Redesigning a nanobody against a Stenotrophomonas maltophilia cytosolic protein

The target, a cytosolic protein from Stenotrophomonas maltophilia: MYPPGENGIDGVYSHPDPPPDYVITEAKYNTGRLGGPYRDGTRQMDSEWINERLDSKVGVVEARRMRDAMNQGRVESILIRVAEDGTTQSYKLGMDGRVIGPSSF

The starting nanobody, numbered sequentially rather than by an antibody scheme: QVQLQESGGGLVQAGGSLRLSCAASGSTSNIFIYGWYRQAPGKLRELVAAIADGGSTHYADSVKGRFTISRDNAKNTVYLQMNSLKAEDTAVYYCNALTLAGRRLSQYWGQGTQVTVSS

Folding the sequences together gives this model.
Amino acid sequence: MYPPGENGIDGVYSHPDPPPDYVITEAKYNTGRLGGPYRDGTRQMDSEWINERLDSKVGVVEARRMRDAMNQGRVESILIRVAEDGTTQSYKLGMDGRVIGPSSF
Amino acid sequence: QVQLQESGGGLVQAGGSLRLSCAASGSTSNIFIYGWYRQAPGKLRELVAAIADGGSTHYADSVKGRFTISRDNAKNTVYLQMNSLKAEDTAVYYCNALTLAGRRLSQYWGQGTQVTVSS
């Protein structure tokens, strides 16, 4: 269980046509921002923040597979920004949790 | 494919409460966000509330403190509890599901349920 004001992983999805093996998603609305940096030095959706939350999100067995995929660069982290009217824009996140470019979603 | 069916709308006096339900069927394991939107006649559709698969929630400023979104994963159902209703809450309320399958992000909309708040 995470402290108040700290979120878990929004979504984890197996990709049916690898690579990537998995897609990890976070949604933000309008101008909302990813959290962090936190006291432990992590930012929301960076690789360490994700790794700390995998067991609780997907269970130990799947978390092991996802960690292996992360180490091989076969996990894609995506920020999905939802506008007021419901339209979406997707962005790729780097290992440090920062936006590195648009996503082709 | 996902199908969404809203229920629970109706006529209510200002200050009253309603609870909307949205039952999802089909490929529901691909849904990562449920949302409630509303549209009054002659106005643009606007986001009311959303809930992510991880449980995080978002609310429009106009409804914060009055509306609560929640979900029951066993029933594939999302709810909108609407308290302290005002005339400006009168609208058709739509359930929305955002899905991710492969690299394709898709949206599905319900048919809507009318909420009418009388003074």

All structures and effects described here were computed, not measured.

The first design made Phe32→Ile/Asp53→Arg/Leu98→Trp in the binder. Phe32 had packed on the target's Tyr13, Thr25 and Ile80, Asp53 had paired with its Lys57, and Leu98 had touched its Thr88. Modelled in complex, the variant was seemingly a much weaker binder. No reliable pose emerged, and no single change could be blamed.

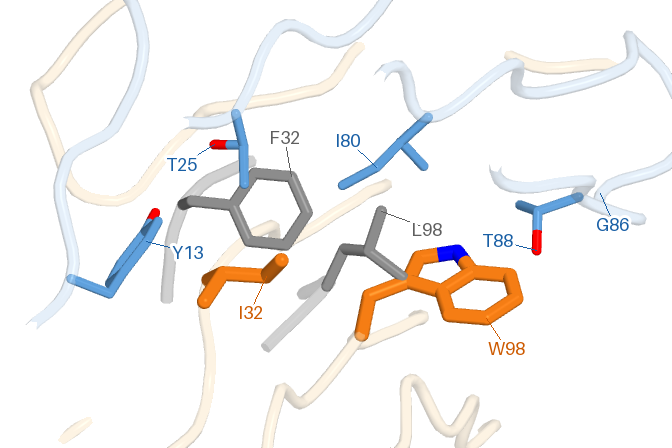
Phe32→Ile/Leu98→Trp near the target's Tyr13, Ile80 and Thr88, with old side chains gray, new ones orange and target residues blue. Throughout, dashed lines are the polar contacts of just the one model drawn; the text follows the consensus of the predictions, so the two can differ.

Leu98→Pro altered only the CDR3 residue resting on the target's Thr88. The complex was likely far looser than with the starting nanobody, still the running best. The model could not place the binder confidently. Proline lacks an amide hydrogen and may have distorted the base of the loop.

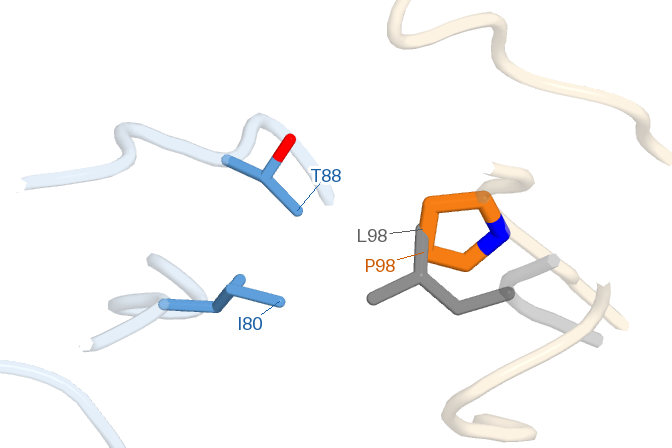
Leu98→Pro beside the target's Ile80 and Thr88.

Next came Ser29→Arg/Ser56→Gly/His58→Tyr. Ser29 had grazed the target's Tyr13, Ser56 had hydrogen-bonded to its Asp10, and His58 had lain against its Tyr29. The predicted complex appeared as stable as the running best. Tyr58 kept the packing and added a hydrogen bond to the target's Asn30, perhaps offsetting the one lost, while Arg29 and Gly56 found no lasting partners.

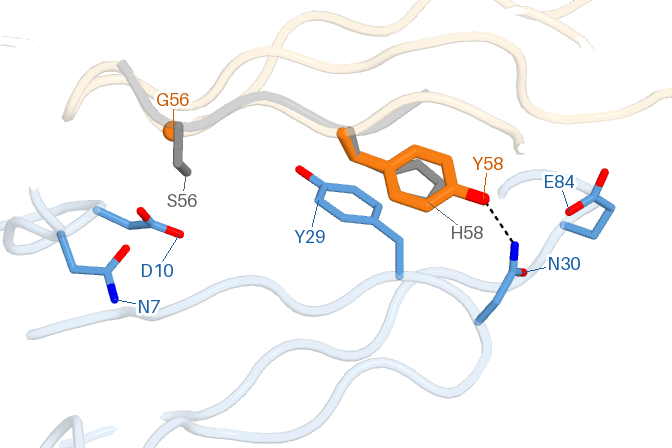
His58→Tyr/Ser56→Gly near the target's Asp10, Tyr29 and Asn30.

Gly54→Tyr added a ring in CDR2, where glycine had paired backbone to backbone with the target's Asp10. The prediction had the target held about equally tightly. Tyr54 packed on the target's Lys57 and hydrogen-bonded to its backbone, but the binder's Ile33 and Leu47 each lost packing, possibly cancelling the gain.

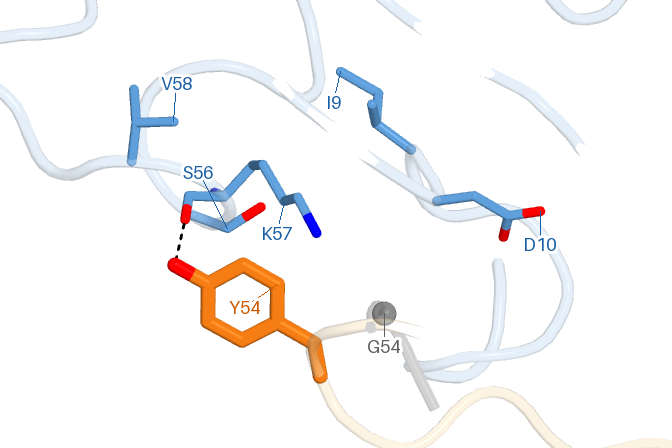
Gly54→Tyr with the target's Asp10 and Lys57.

Phe32→Glu/Asp53→Asn/Leu98→Ala revisited the residues facing the target's Tyr13 patch, Lys57 and Thr88, respectively. The modelled variant seemed a far weaker binder, with no dependable pose. Putting a charge against a largely nonpolar patch was plausibly costly, as was shortening Leu98, but the effects could not be separated.

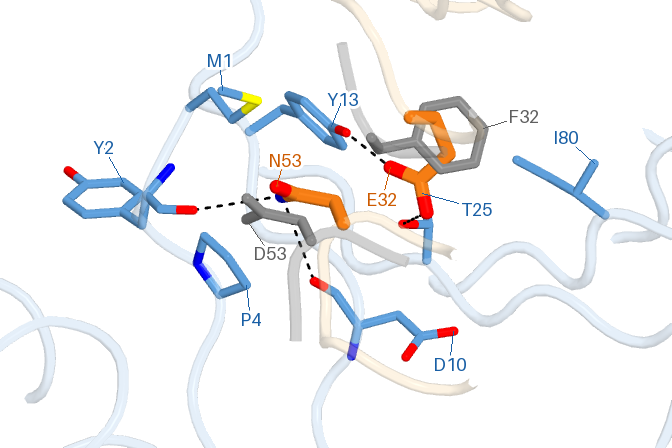
Phe32→Glu/Asp53→Asn near the target's Asp10, Tyr13, Thr25 and Ile80.

In Ser56→Asp/Gly102→Ser/Leu105→Gln, the old residues had respectively bonded to the target's Asp10, brushed its His15, Pro16 and Phe105, and packed on its Ile80. The complex was likely no different from the running best. Asp56 sat near the target's like-charged Asp10 and Glu26, and Ser102 made only glancing contact. Gln105 may have compensated by hydrogen-bonding to the target's Thr88 and Ser90 and packing on its Phe105.

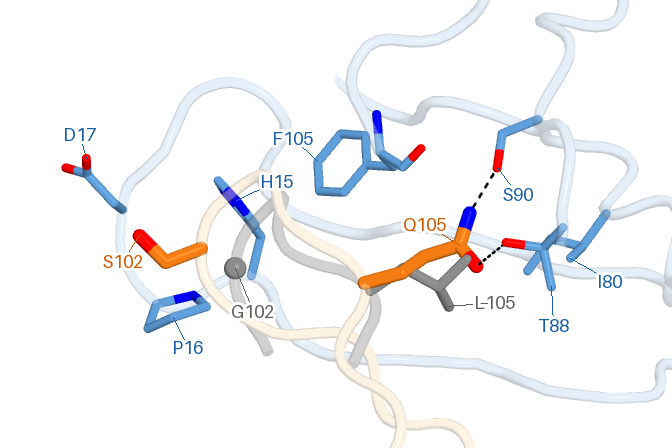
Leu105→Gln/Gly102→Ser near the target's His15, Thr88, Ser90 and Phe105.

Ala52→Pro replaced a CDR2 residue lying against the target's Asp10. The computed complex appeared just as stable as the running best. Proline preserved that contact, while the binder's Asp53 lost its salt bridge to the target's Lys57, suggesting that the bridge was dispensable.

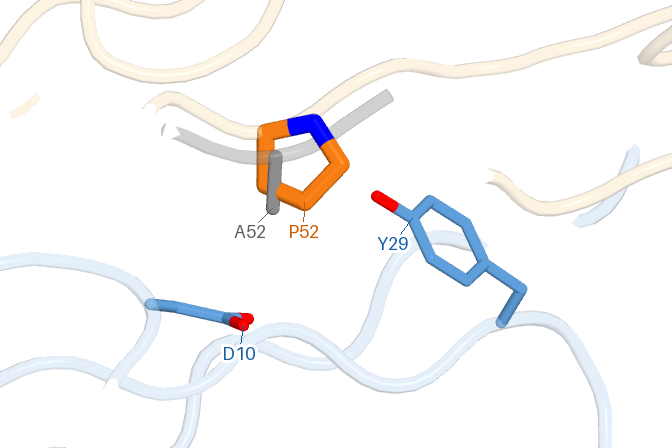
Ala52→Pro beside the target's Asp10 and Tyr29.

Ile33→Leu/Gly54→Tyr/Gly102→Val spanned all three CDRs. Ile33 had packed on the target's Ala27, Gly54 had paired with its Asp10, and Gly102 had skimmed its His15, Pro16 and Phe105. The target was predicted to be held more tightly, and this became the running best. Tyr54 covered the target's Gly11, Val12 and Lys57, Val102 made a backbone hydrogen bond to its His15 and packed on its Asp17, and Leu33 touched only lightly. Since Tyr54 alone had been neutral, the gain probably involved one or both of the other changes.

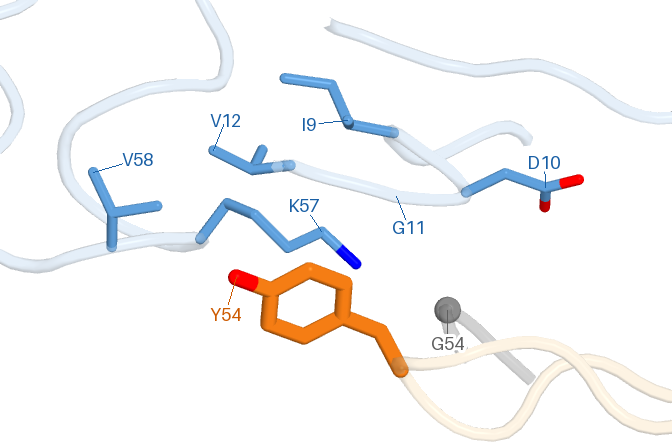
Gly54→Tyr among the target's Asp10, Gly11, Val12 and Lys57.

Ala52→Pro was tried on this background, where alanine scarcely reached the target's Asp10. The modelled variant was seemingly no different as a binder. Pro52 packed on that aspartate, but the binder's Ser56 switched its hydrogen bond from there to the target's Asn7, apparently an even trade.

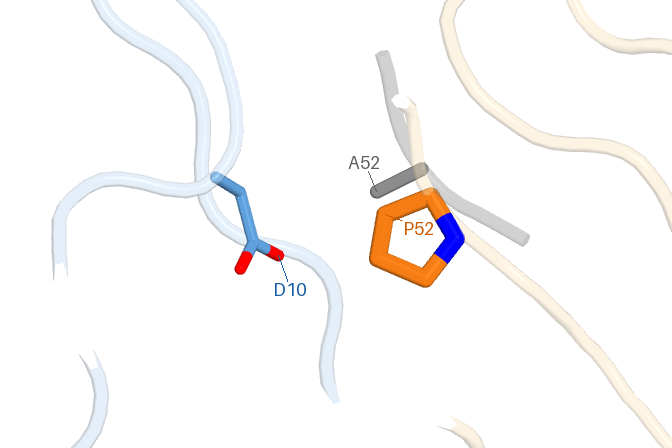
Ala52→Pro next to the target's Asp10.

Ser56→Arg replaced the serine bonded to the target's Asp10. The complex was likely about as tight as with the running best. Arg56 formed salt bridges with the target's Asp10 and Glu26, so the contacts did not explain the unchanged prediction.

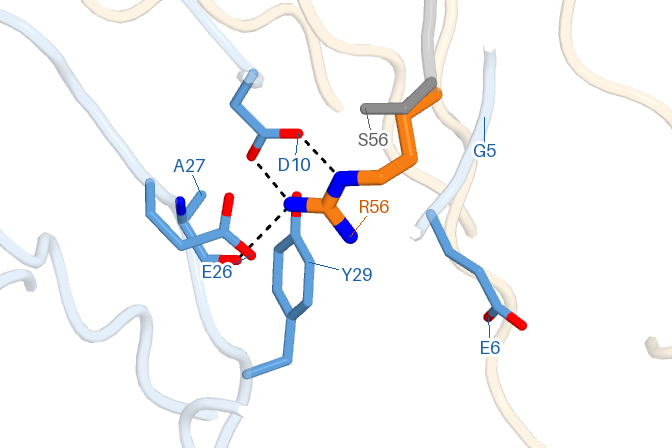
Ser56→Arg with the target's Glu6, Asp10 and Glu26.

Ala50→Gln/Leu100→Ser/Arg103→Lys followed. Ala50 had packed on the target's Tyr29, Leu100 on its Tyr13, Val23 and Phe105, and Arg103 by then only grazed its Ser104. The predicted complex appeared much less stable than the running best and had no well-defined pose. Lost hydrophobic packing at binder position 100 and crowding at 50 were both plausible causes.

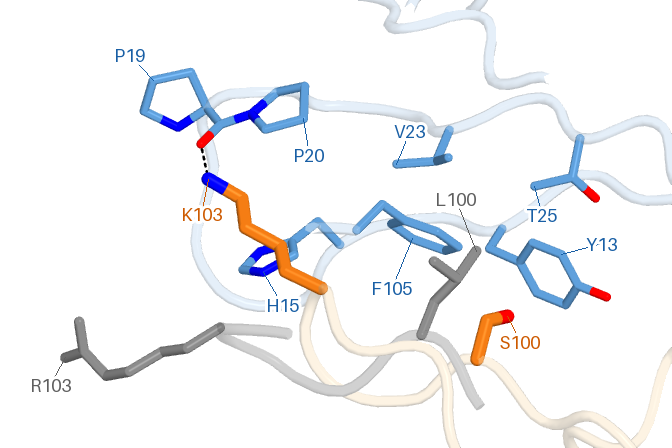
Leu100→Ser/Arg103→Lys near the target's Tyr13, His15, Val23 and Phe105.

In Ala52→Pro/Thr99→Arg/Leu100→Val, Ala52 had brushed the target's Asp10, Thr99 had lacked a regular partner, and Leu100 had occupied the Tyr13 patch. The model had the target held more tightly, making this the running best. Pro52 packed on the target's Asp10, Val100 stayed on its Tyr13 and Val23, and Arg99 made no persistent contact. The binder's Asn30 and Asp53 gained hydrogen bonds to the target's Ser14 backbone and Tyr13, respectively. With Pro52 twice neutral alone, the CDR3 changes may have helped reseat the loops.

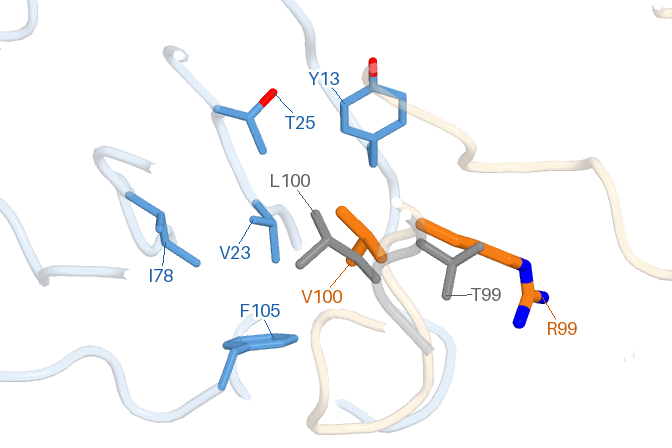
Leu100→Val/Thr99→Arg near the target's Tyr13, Val23 and Phe105.

Tyr54→Asp changed a residue that paired through its backbone with the target's Asp10 and leaned on its Lys57. In the model this was seemingly a much weaker binder, without a settled pose. Because glycine had been tolerated here, repulsion from the target's Asp10 was a likelier cause than loss of the ring alone.

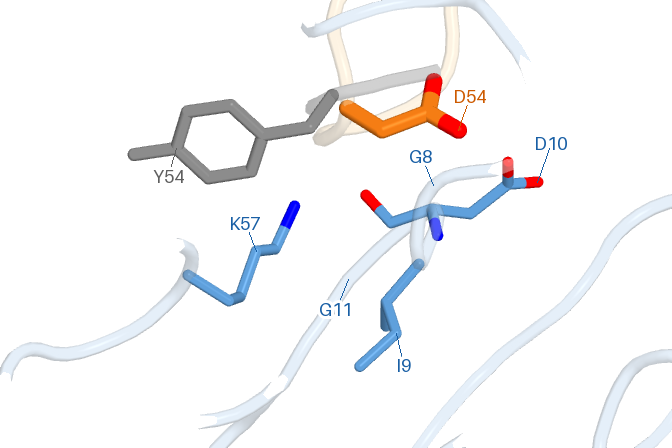
Tyr54→Asp, laid onto the earlier design's pose, near the target's Asp10 and Lys57.

Leu105→Val shortened a side chain touching the target's Ile80 and Phe105. The complex was likely no tighter or looser than with the running best. Val105 kept only the phenylalanine contact, but the binder's Val100 now reached that ring too, perhaps making up the difference.

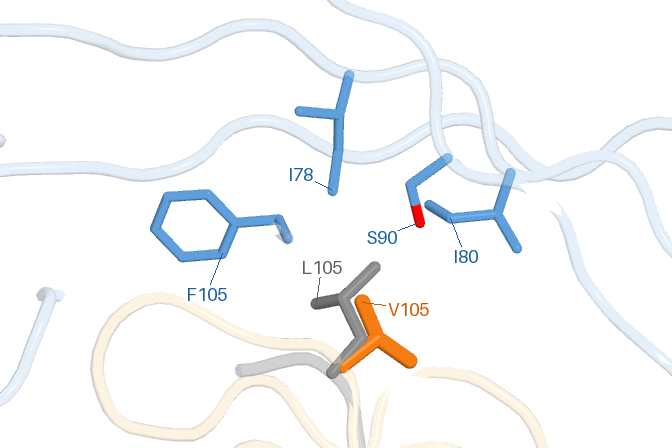
Leu105→Val with the target's Ile80 and Phe105.

Leu98→Ile shifted the branch point of the residue packed on the target's Thr88. The computed complex appeared more stable and became the running best. Ile98 itself only skimmed the target's Ile80 and Thr88, but the binder's Phe32 gained packing on the target's Asp10, Gly11 and Glu26. The benefit was probably indirect, with a β-branched residue at the base of CDR3 letting CDR1 sit closer.

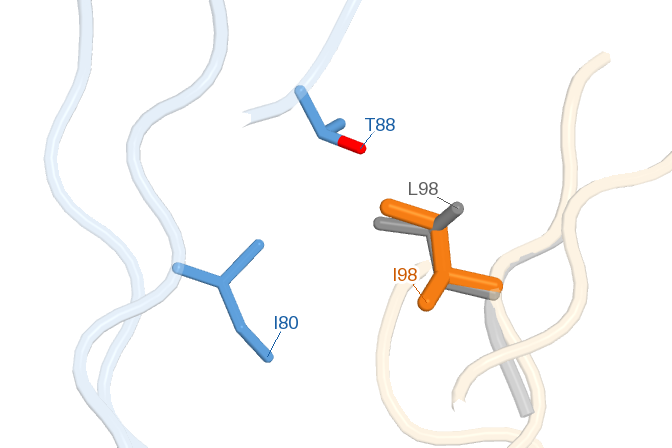
Leu98→Ile beside the target's Ile80 and Thr88.

Arg103→Pro removed an arginine that now packed on the target's His15, formed a salt bridge with its Asp17 and made hydrogen bonds involving the backbone at His15, Asp17 and Pro19. The target was predicted to be held far more weakly. Pro103 merely brushed the target's Phe105. Unable to donate hydrogen bonds, proline presumably released this anchor and may also have bent CDR3.

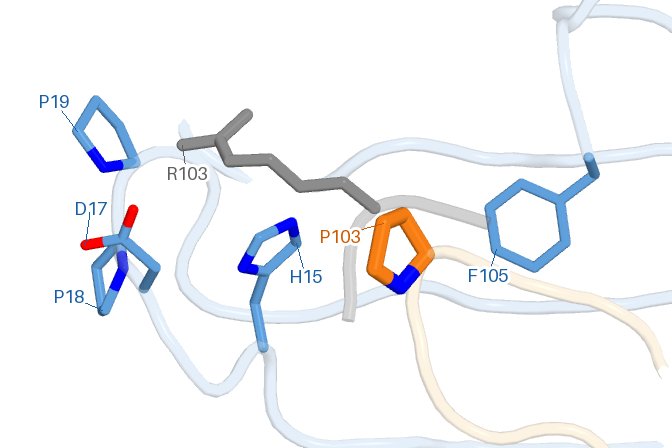
Arg103→Pro near the target's His15, Asp17, Pro19 and Phe105.

In Ile31→Val/Tyr54→Asp/Val100→Leu, the old residues had respectively grazed the target's Tyr13, engaged its Asp10 and Lys57, and packed on its Tyr13 and Val23. The modelled variant seemed a far weaker binder and could not be placed reliably. Asp54 was the likeliest cause, having had this effect alone, whereas Leu100 had been accommodated earlier.

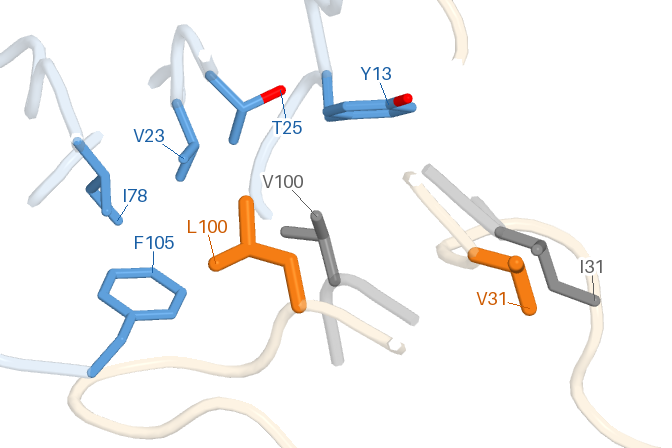
Val100→Leu/Ile31→Val, laid onto the earlier design's pose, near the target's Tyr13 and Val23.

The best design overall carried Ile33→Leu/Ala52→Pro/Gly54→Tyr/Leu98→Ile/Thr99→Arg/Leu100→Val/Gly102→Val and was predicted to bind far better than the start, with a confidently modelled interface.

Its sequence: QVQLQESGGGLVQAGGSLRLSCAASGSTSNIFLYGWYRQAPGKLRELVAAIPDYGSTHYADSVKGRFTISRDNAKNTVYLQMNSLKAEDTAVYYCNAIRVAVRRLSQYWGQGTQVTVSS

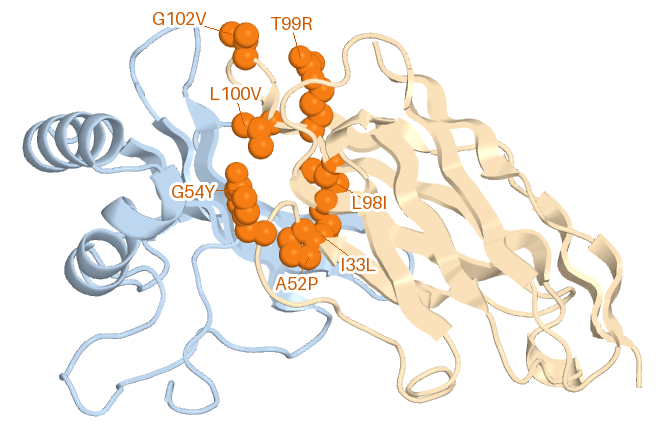
The whole final complex, with the target pale blue, the binder pale orange and side chains differing from the start as orange spheres.

The predictions favored hydrophobic cover for the target's strands around Tyr13, Val23, Thr25 and Ile80, supplied by the binder's Phe32 and Val100, with isoleucine preferred to leucine at binder position 98. They also favored Arg103 against the target's His15–Pro19 loop, and an uncharged residue at 54, here tyrosine, beside its Asp10 and Lys57. The binder's Tyr37, Arg45 and Leu47 met the target's Glu84–Gly86 turn, though their importance went untested. Binder positions 56 and 105 tolerated varied chemistry, and added salt bridges did not guarantee a predicted gain. The clearest things to avoid were proline at 98 or 103 and aspartate at 54. Polar replacements at 32 and 100 were also suspect, but were seen only alongside other changes.